Designing a minibinder against an AP2 domain-containing protein

A tyrosine stands out from one of the target's helices, offering both an aromatic face for packing and a hydroxyl for hydrogen bonding. The target is an AP2 domain-containing protein, or possibly a single domain of it, and the binder is a helical protein of 91 residues. All structures and binding outcomes here are computed, and none has been checked by experiment.

Target sequence: MRTYWNTPGIPHKGWVLEYVIDIREDGQSVEETEYETCMMCNNERIRFVHVVSHKDFGEDLKVGCICAEKMTNDYINPKKRENSARNKTQRRINWLKKDWKVSENNNLYVKVKDHHILIYKDRNTKKFKCKIGEHFGKKQFDTIEIAKVAAFNGIEYFKEKNQW

Starting binder: MSLVQKLAKRIEKSDDSDFAPYEIRHIVRELEDYLKQVASALDFMPASAVISEDLLAYAKAKAWLKRKGVKVDDDDEEVKELVKKALKELR

Co-folded model of the target and the binder:
Amino acid sequence: MRTYWNTPGIPHKGWVLEYVIDIREDGQSVEETEYETCMMCNNERIRFVHVVSHKDFGEDLKVGCICAEKMTNDYINPKKRENSARNKTQRRINWLKKDWKVSENNNLYVKVKDHHILIYKDRNTKKFKCKIGEHFGKKQFDTIEIAKVAAFNGIEYFKEKNQW
Amino acid sequence: MSLVQKLAKRIEKSDDSDFAPYEIRHIVRELEDYLKQVASALDFMPASAVISEDLLAYAKAKAWLKRKGVKVDDDDEEVKELVKKALKELR
């Protein structure tokens, strides 16, 4: 069977993992998902499309996790990014569904790791504001749900910067 | 026309582009999600951090678009203004 692994002129190594796409949309079942086929091995049906590039090859390739590992010589990050893509929507859903507690003053709060997250109503504007640990946010929000999403996005950014 | 729609159209116009619909959706969503995260985090930062994060966001958006085959010159004012406007709107 012809594959890119067996095709002259195609590099086997020196590829860079650019990004990983979860091709399944939110709420889509397994039966509804139209999977890609790995361009390198031509034999793997893939949900998590690993897009790889090479300085000496004129186009990006869409490959599965195993091929990406071999092509990049990185046996950690392709799987790690796959897991991150799988969990992204669920983390946001879980955040909104957390057991937010209500204080005597009708403020919402939850503890995440070592930080208290607070959502409270500004007395003058009647809009909602957020506090992440010791840091008060400046922006005001029309609803509790919008405020919760804003806090989630801030926390996700701080995690990426290793400041959480 | 929204910023996201303008960026998507620019991606679709790329020469030698062979983007599947899910790839265009990914590029637009990931850039929008990143800009939302930056804008939300800036709300909790001192003013001195805002300038450097704005520059980083533009640099990352430009690199991402170039990686996807979108023509973006080093001084592309349209992309720069679109990213700046998006960050203001998302804050």
């Amino acid at each position: 069977m012809r594959t890119y692994w067996n095709t002259p002129g195609i590099p086997h190594k020196g590829w860079v993992l650019e990004y990983v796409i979860d091709i399944r949309e939110d709420g889509q079942s397994v039966e509804e998902t139209e999977y890609e086929t790995c361009m390198m091995c031509n034999n793997e049906r893939i949900r998590f499309v690993h897009v790889v590039s090479h300085k000496d090859f004129g186009e990006d390739l869409k490959v599965g996790c195993i091929c990406a590992e071999k092509m990049t010589n990185d046996y950690i990050n392709p799987k790690k990014r796959e897991n991150s893509a799988r969990n992204k929507t669920q983390r946001r859903i879980n955040w909104l569904k957390k057991d937010w507690k209500v204080s005597e003053n009708n403020n919402l709060y939850v503890k995440v790791k070592d930080h208290h997250i607070l959502i409270y109503k500004d007395r003058n504007t009647k809009k909602f504001k957020c506090k992440i640990g010791e840091h008060f946010g400046k922006k005001q929000f029309d609803t509790i749900e919008i405020a919760k999403v804003a806090a989630f996005n801030g926390i996700e950014y701080f995690k990426e910067k290793n400041q959480w | 026309m929204s910023l996201v729609q303008k960026l998507a159209k620019r991606i679709e116009k790329s020469d030698d582009s062979d983007f599947a619909p899910y790839e265009i959706r990914h590029i637009v969503r990931e850039l929008e999600d990143y800009l939302k995260q930056v804008a939300s985090a800036l709300d909790f930062m001192p003013a001195s951090a805002v300038i450097s994060e704005d520059l980083l966001a533009y640099a990352k958006a430009k690199a991402w678009l170039k990686r996807k085959g979108v023509k973006v010159d080093d001084d592309d004012e349209e992309v720069k203004e679109l990213v700046k406007k998006a960050l203001k709107e998302l804050r």

That tyrosine is Tyr157, and the binder's second helix lies across it. The same helix reaches the target's strand residues Tyr19 and Ile21 near one end, and Cys130, Ile132 and the loop from His135 to Lys139 at the other. Each trial changes the binder and is compared with the parent, the best design so far.

Trial 1 is E53D, and computed binding probably goes down. In the parent, Glu53 on the third helix hydrogen-bonds to the target's Tyr157 and forms a salt bridge with its Lys161. Aspartate keeps the charge but is one carbon shorter, so it may fall short of these partners. The variant cannot be docked reliably, which leaves this a conjecture.

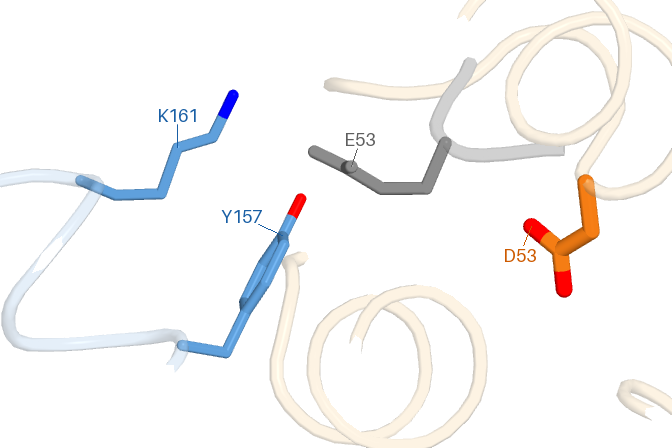
E53D overlaid on the parent's pose near Tyr157 and Lys161, with the old side chain gray, the new one orange and target residues blue. Here and below, any dashes link polar atoms that lie close in one sampled model; the discussion ignores those that don't recur across predictions.

Trial 2, E23V, brings a large predicted loss. Glu23, on the second helix, lies against the target's Lys62 and pairs with its charge. Valine is short, branched and neutral, so it cannot make that salt bridge. The model finds no convincing placement for the variant, suggesting that the pairing helps position the binder.

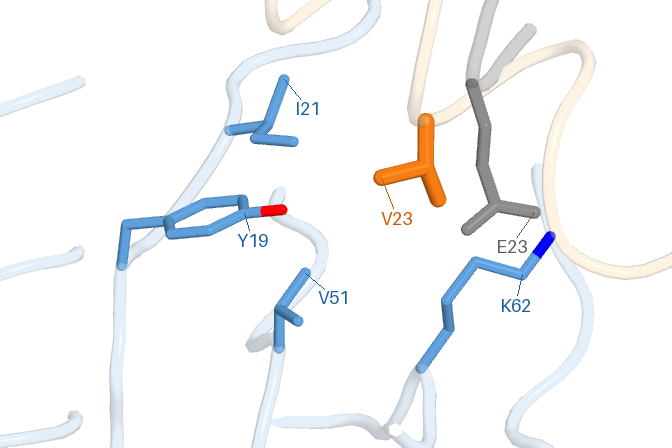
E23V beside the target's Tyr19, Ile21, Val51 and Lys62.

In trial 3, E23D/V38T/K68R, predicted affinity falls. The changes shorten the acid facing the target's Lys62, put a hydroxyl where Val38 packs against Tyr157, and replace the lysine resting on Tyr19 with a bulkier arginine. The new arrangement is uncertain, and the blame cannot be divided.

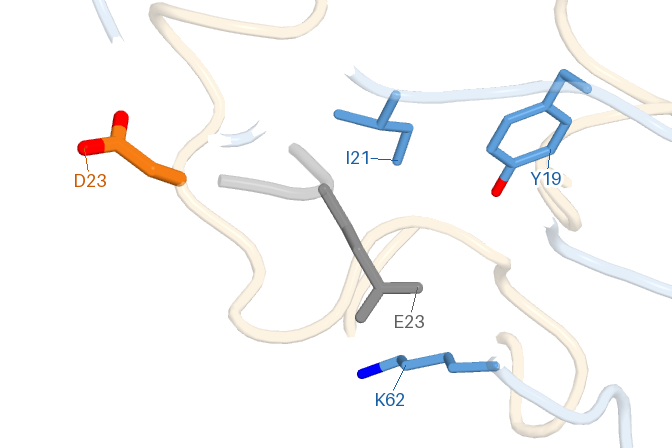
E23D overlaid on the parent's pose, with the target's Tyr19, Ile21 and Lys62.

Trial 4 combines V4I/H26F/I51V, and predicted affinity rises sharply. Phe26, on the second helix, covers the target's Tyr19 and Ile21 as histidine does, but its nonpolar ring plausibly suits that hydrophobic patch better. Position 4 makes no lasting contact in either form, and the binder's new Val51 only grazes Tyr157. The binder also shifts, bringing its first helix onto the target's strand: Leu3 and Leu7 meet Tyr19, and Lys6 hydrogen-bonds to the backbone of Glu18. At the far end, Phe44 lets go of the target's His135, Phe136 and Phe158. No change can take sole credit, and all three pass into the new parent.

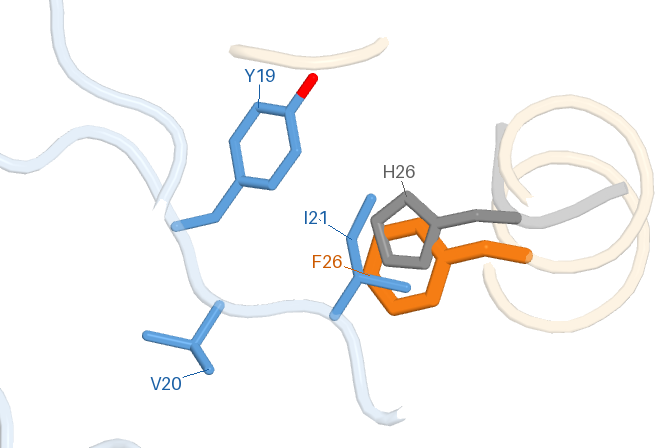
H26F beside the target's Tyr19, Val20 and Ile21.

With R10A/F44V/V50I in trial 5, computed binding goes down steeply. The parent's Arg10 hydrogen-bonds to the target's Tyr19, Phe44 sits against Cys130, Lys131, Ile132 and Gly137, and Val50 touches Tyr157. Alanine cannot form that hydrogen bond, valine fills much less space than phenylalanine, and isoleucine adds bulk. Any of these could matter, and no dependable complex emerges to distinguish them.

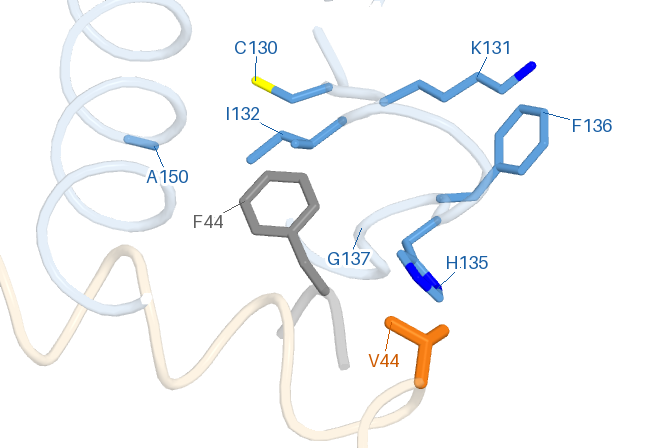
F44V overlaid on the parent's pose, among target residues including Cys130, Ile132 and Gly137.

Trial 6 makes the single change F44W, for a large predicted loss. Tryptophan still contacts the target's Cys130, Ile132 and Gly137, and trades Lys131 for His135 and Phe136. Far away, however, the binder's Lys6, Leu7 and Arg10 lose their hold on Glu18 and Tyr19, while its Lys60 approaches the like-charged Lys161. The larger ring may fit only by displacing the rest of the binder.

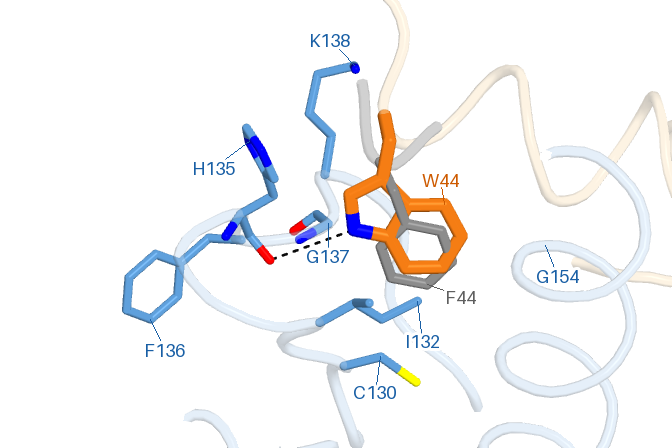
F44W among target residues including Cys130, Ile132, His135, Phe136 and Gly137.

Trial 7 is R10Y/Y22T/E23D, and predicted affinity falls a long way. The parent's Tyr22 spreads over the target's Ile21, Ile23, Glu36 and Val49 and hydrogen-bonds to Glu36, a span threonine cannot cover. The variant also replaces the arginine bonded to Tyr19 and shortens the acid paired with Lys62. Its position on the target is unresolved, so the individual costs are unknown.

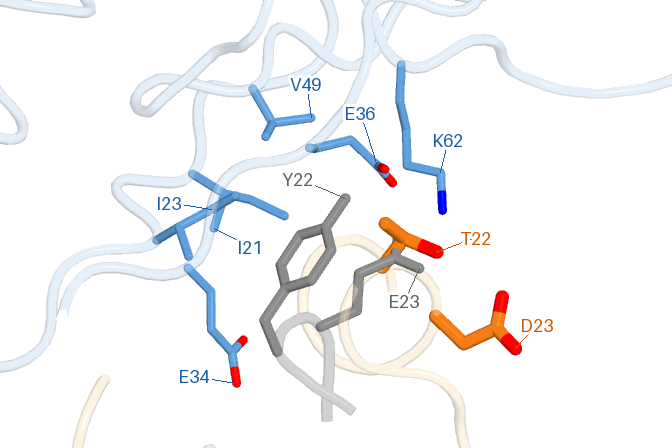
Y22T and E23D overlaid on the parent's pose, near target residues including Ile21, Ile23, Glu36 and Lys62.

For trial 8, D54V, the result is a heavy predicted loss. In this parent it is Asp54, on the third helix, that hydrogen-bonds to the target's Tyr157 and pairs with Lys161. Valine can do neither and makes no stable contact. The binder's Lys6 also loses its bond to Glu18, and Arg25 its salt bridge to Glu34, so the acid may help set the position of the whole binder.

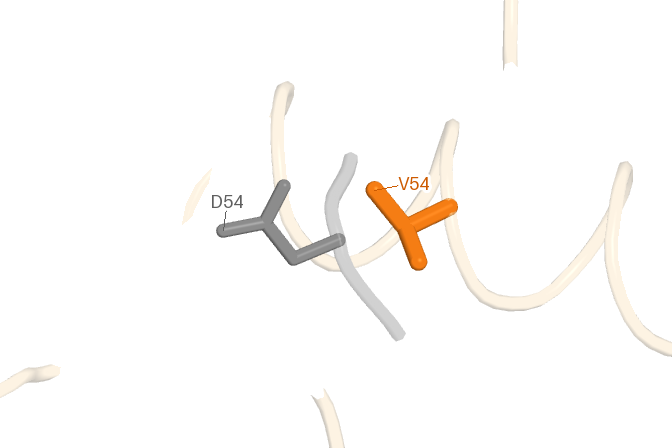
D54V with the parent overlaid on the new pose, where no target residue is close enough to draw.

Trial 9, L7F/M45I/D54N, sends computed binding far down. Phe7 stays on the target's Tyr19, while loop position 45 moves from His135 and Phe158 to Tyr157. Asn54, similar to aspartate in shape but neutral, loses both Tyr157 and Lys161, and the same links to Glu18 and Glu34 break as in trial 8. This fits a need for negative charge at 54, although the other changes may contribute.

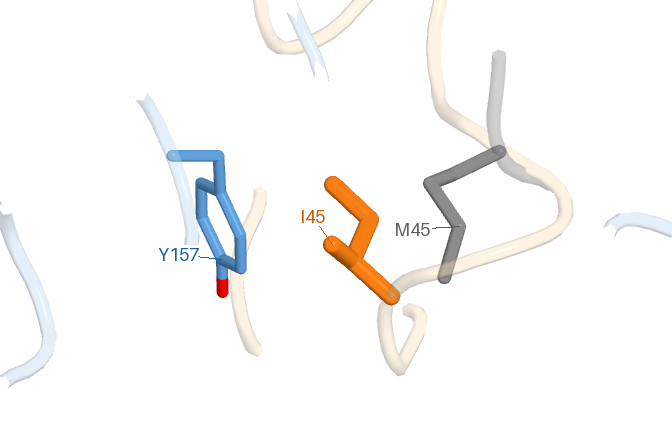
M45I beside the target's Tyr157, with the parent overlaid on the new pose.

In trial 10, E23W/D33E/S40G gives a large predicted loss. All three lie on the second helix. Tryptophan removes the charge that pairs with the target's Lys62, and glutamate lengthens the acid paired with Arg92. Glycine removes the serine that touches Asn153 and hydrogen-bonds to the backbone of Ala150, and it tends to loosen helices. With no trustworthy model of the complex, these remain candidate explanations.

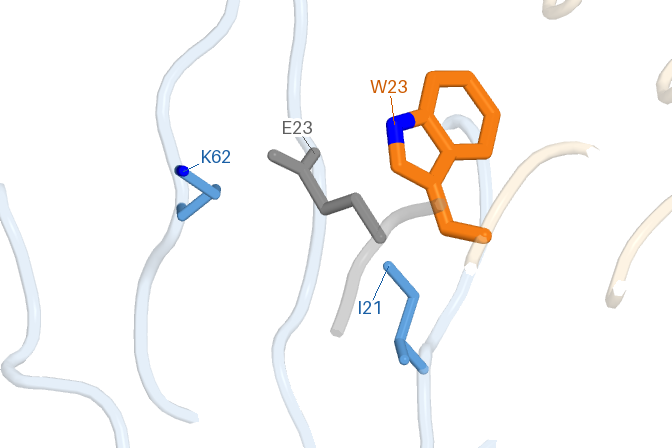
E23W overlaid on the parent's pose, with the target's Ile21 and Lys62.

Trial 11 adds just a hydroxyl, F26Y, and predicted affinity falls sharply. The ring remains on the target's Tyr19 and Ile21, but the binder's Leu3, Lys6 and Leu7 lose the contacts gained in trial 4. New contacts from Phe44 and Met45 to the target's loop do not compensate. Histidine and tyrosine both carry polar atoms and both leave those first-helix residues disengaged, which suggests that this spot prefers a wholly nonpolar ring.

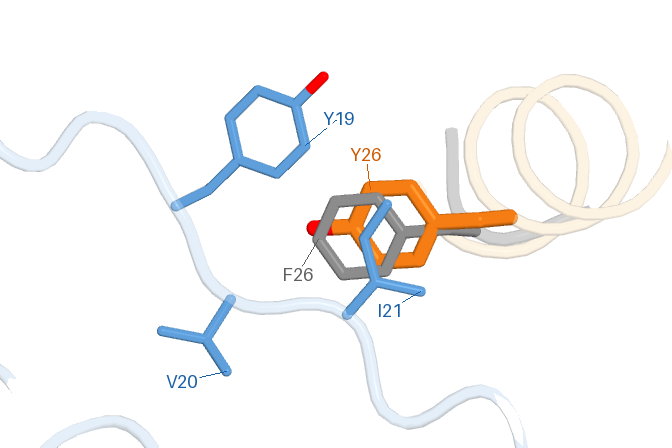
F26Y beside the target's Tyr19, Val20 and Ile21.

Trial 12 is L7V/Y22M/R25I, and the predicted loss is severe. Valine has less reach than the leucine on the target's Tyr19. Methionine lacks Tyr22's ring and its hydroxyl for Glu36, and isoleucine cannot replace Arg25's salt bridges to Glu25 and Glu34. The variant settles into no clear binding mode, and the effects cannot be separated.

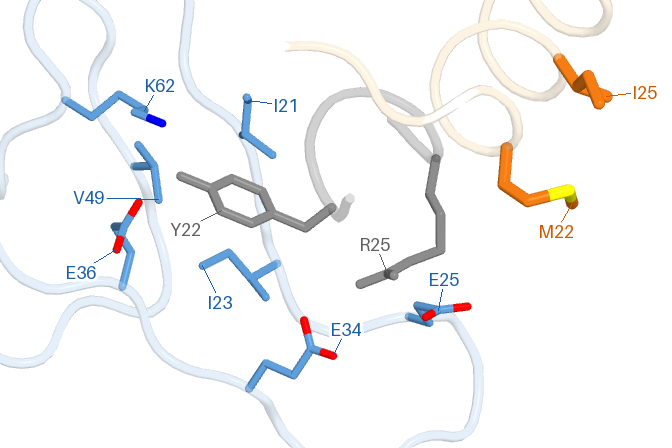
Y22M and R25I overlaid on the parent's pose, near target residues including Ile21, Glu25, Glu34 and Glu36.

Trial 13, L35V, yields a large predicted gain. Position 35 is on the second helix, and neither side chain holds a contact with the target, so direct packing does not explain the result. The smaller residue may alter how the binder's helices sit together. Arg10 now packs against the target's Val51 and Asp60, and the backbone of Ala39 hydrogen-bonds to Lys139. Meanwhile, Asp43 stops packing on Lys138, Met45 leaves His135, and Asp54 loses its bond to Tyr157 while keeping Lys161. This variant becomes the parent.

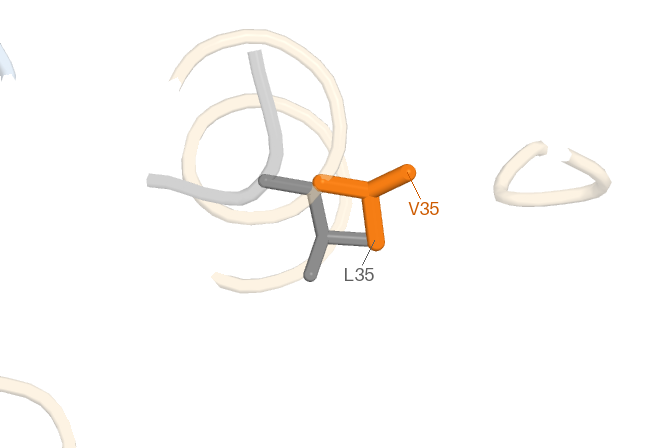
L35V, with no target residue close enough to draw.

With V50M in trial 14, computed binding goes down. Both side chains at this loop position touch the target's Tyr157, and the binder's Asp43 even regains its packing on Lys138. The contacts offer no clear reason, though a long, flexible methionine may cost more to hold in place.

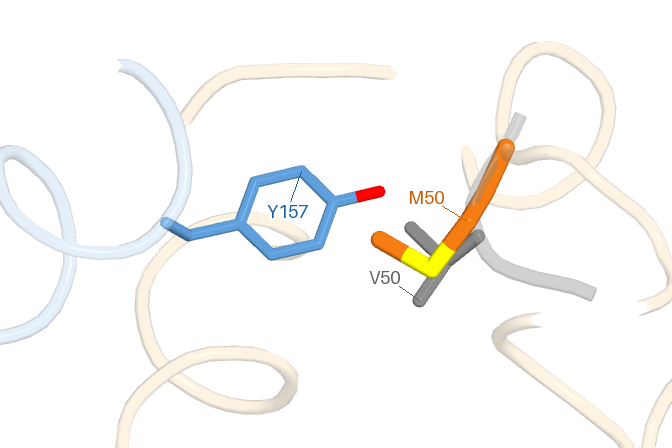
V50M beside the target's Tyr157.

Trial 15, K6R, leaves predicted affinity about level. The parent's Lys6 rests on the target's Glu18, hydrogen-bonds to its backbone and lies near the positive Arg81. Arginine exchanges the backbone bond for a salt bridge with Glu18, while the binder's Met45 slips off Phe158. The effects seem to balance, and lysine stays.

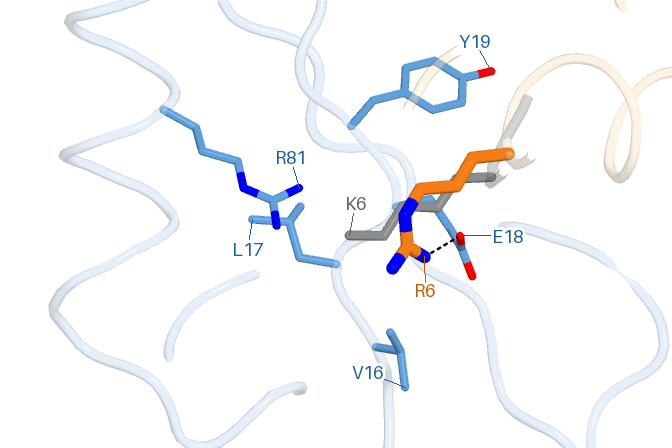
K6R beside target residues including Glu18, Tyr19 and Arg81.

Trial 16 reverses a charge with E78R, and computed binding is essentially unchanged. On the fourth helix, a salt bridge to the target's Lys139 gives way to a meeting of like charges, and Ala39 loses its backbone bond to that lysine. These contacts apparently contribute little, perhaps because water screens them. The parent is kept.

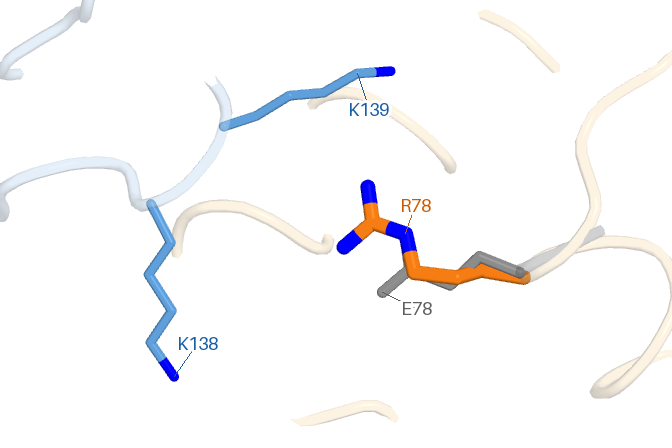
E78R beside the target's Lys138 and Lys139.

The best design overall comes from trial 13. It carries V4I/H26F/L35V/I51V, has a confidently modelled interface and shows a large predicted gain over the start.

Final binder: MSLIQKLAKRIEKSDDSDFAPYEIRFIVRELEDYVKQVASALDFMPASAVVSEDLLAYAKAKAWLKRKGVKVDDDDEEVKELVKKALKELR

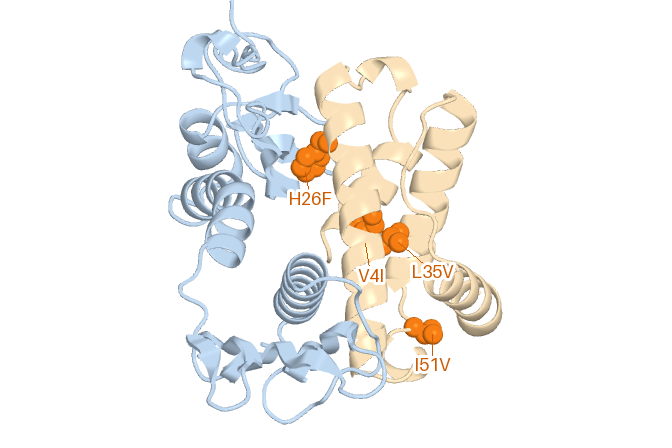
The final complex, with the target pale blue, the binder pale orange and the side chains that differ from the start as orange spheres.

For this target, the predictions favor nonpolar cover at both ends of the site. The binder's Phe26 covers Tyr19 and Ile21, with Leu3 and Leu7 alongside, and its Phe44 fits against Cys130, Ile132 and the adjoining loop. Around the target's Tyr157, a compact valine at 50 is preferred to methionine, and away from the interface valine at 35 is preferred to leucine.

The predictions also favor acids at binder positions 23 and 54, facing the target's Lys62 and Lys161. Arg10, Tyr22 and Arg25 appear worth keeping for their polar bonds and packing, although they are only tested alongside other changes. Position 6 accepts lysine or arginine, and position 78 tolerates either charge. The changes to avoid, on these predictions, are a hydroxyl on the ring at 26, tryptophan at 44, neutral residues at 23 or 54, and those that draw the first helix away from the target's Glu18 and Tyr19.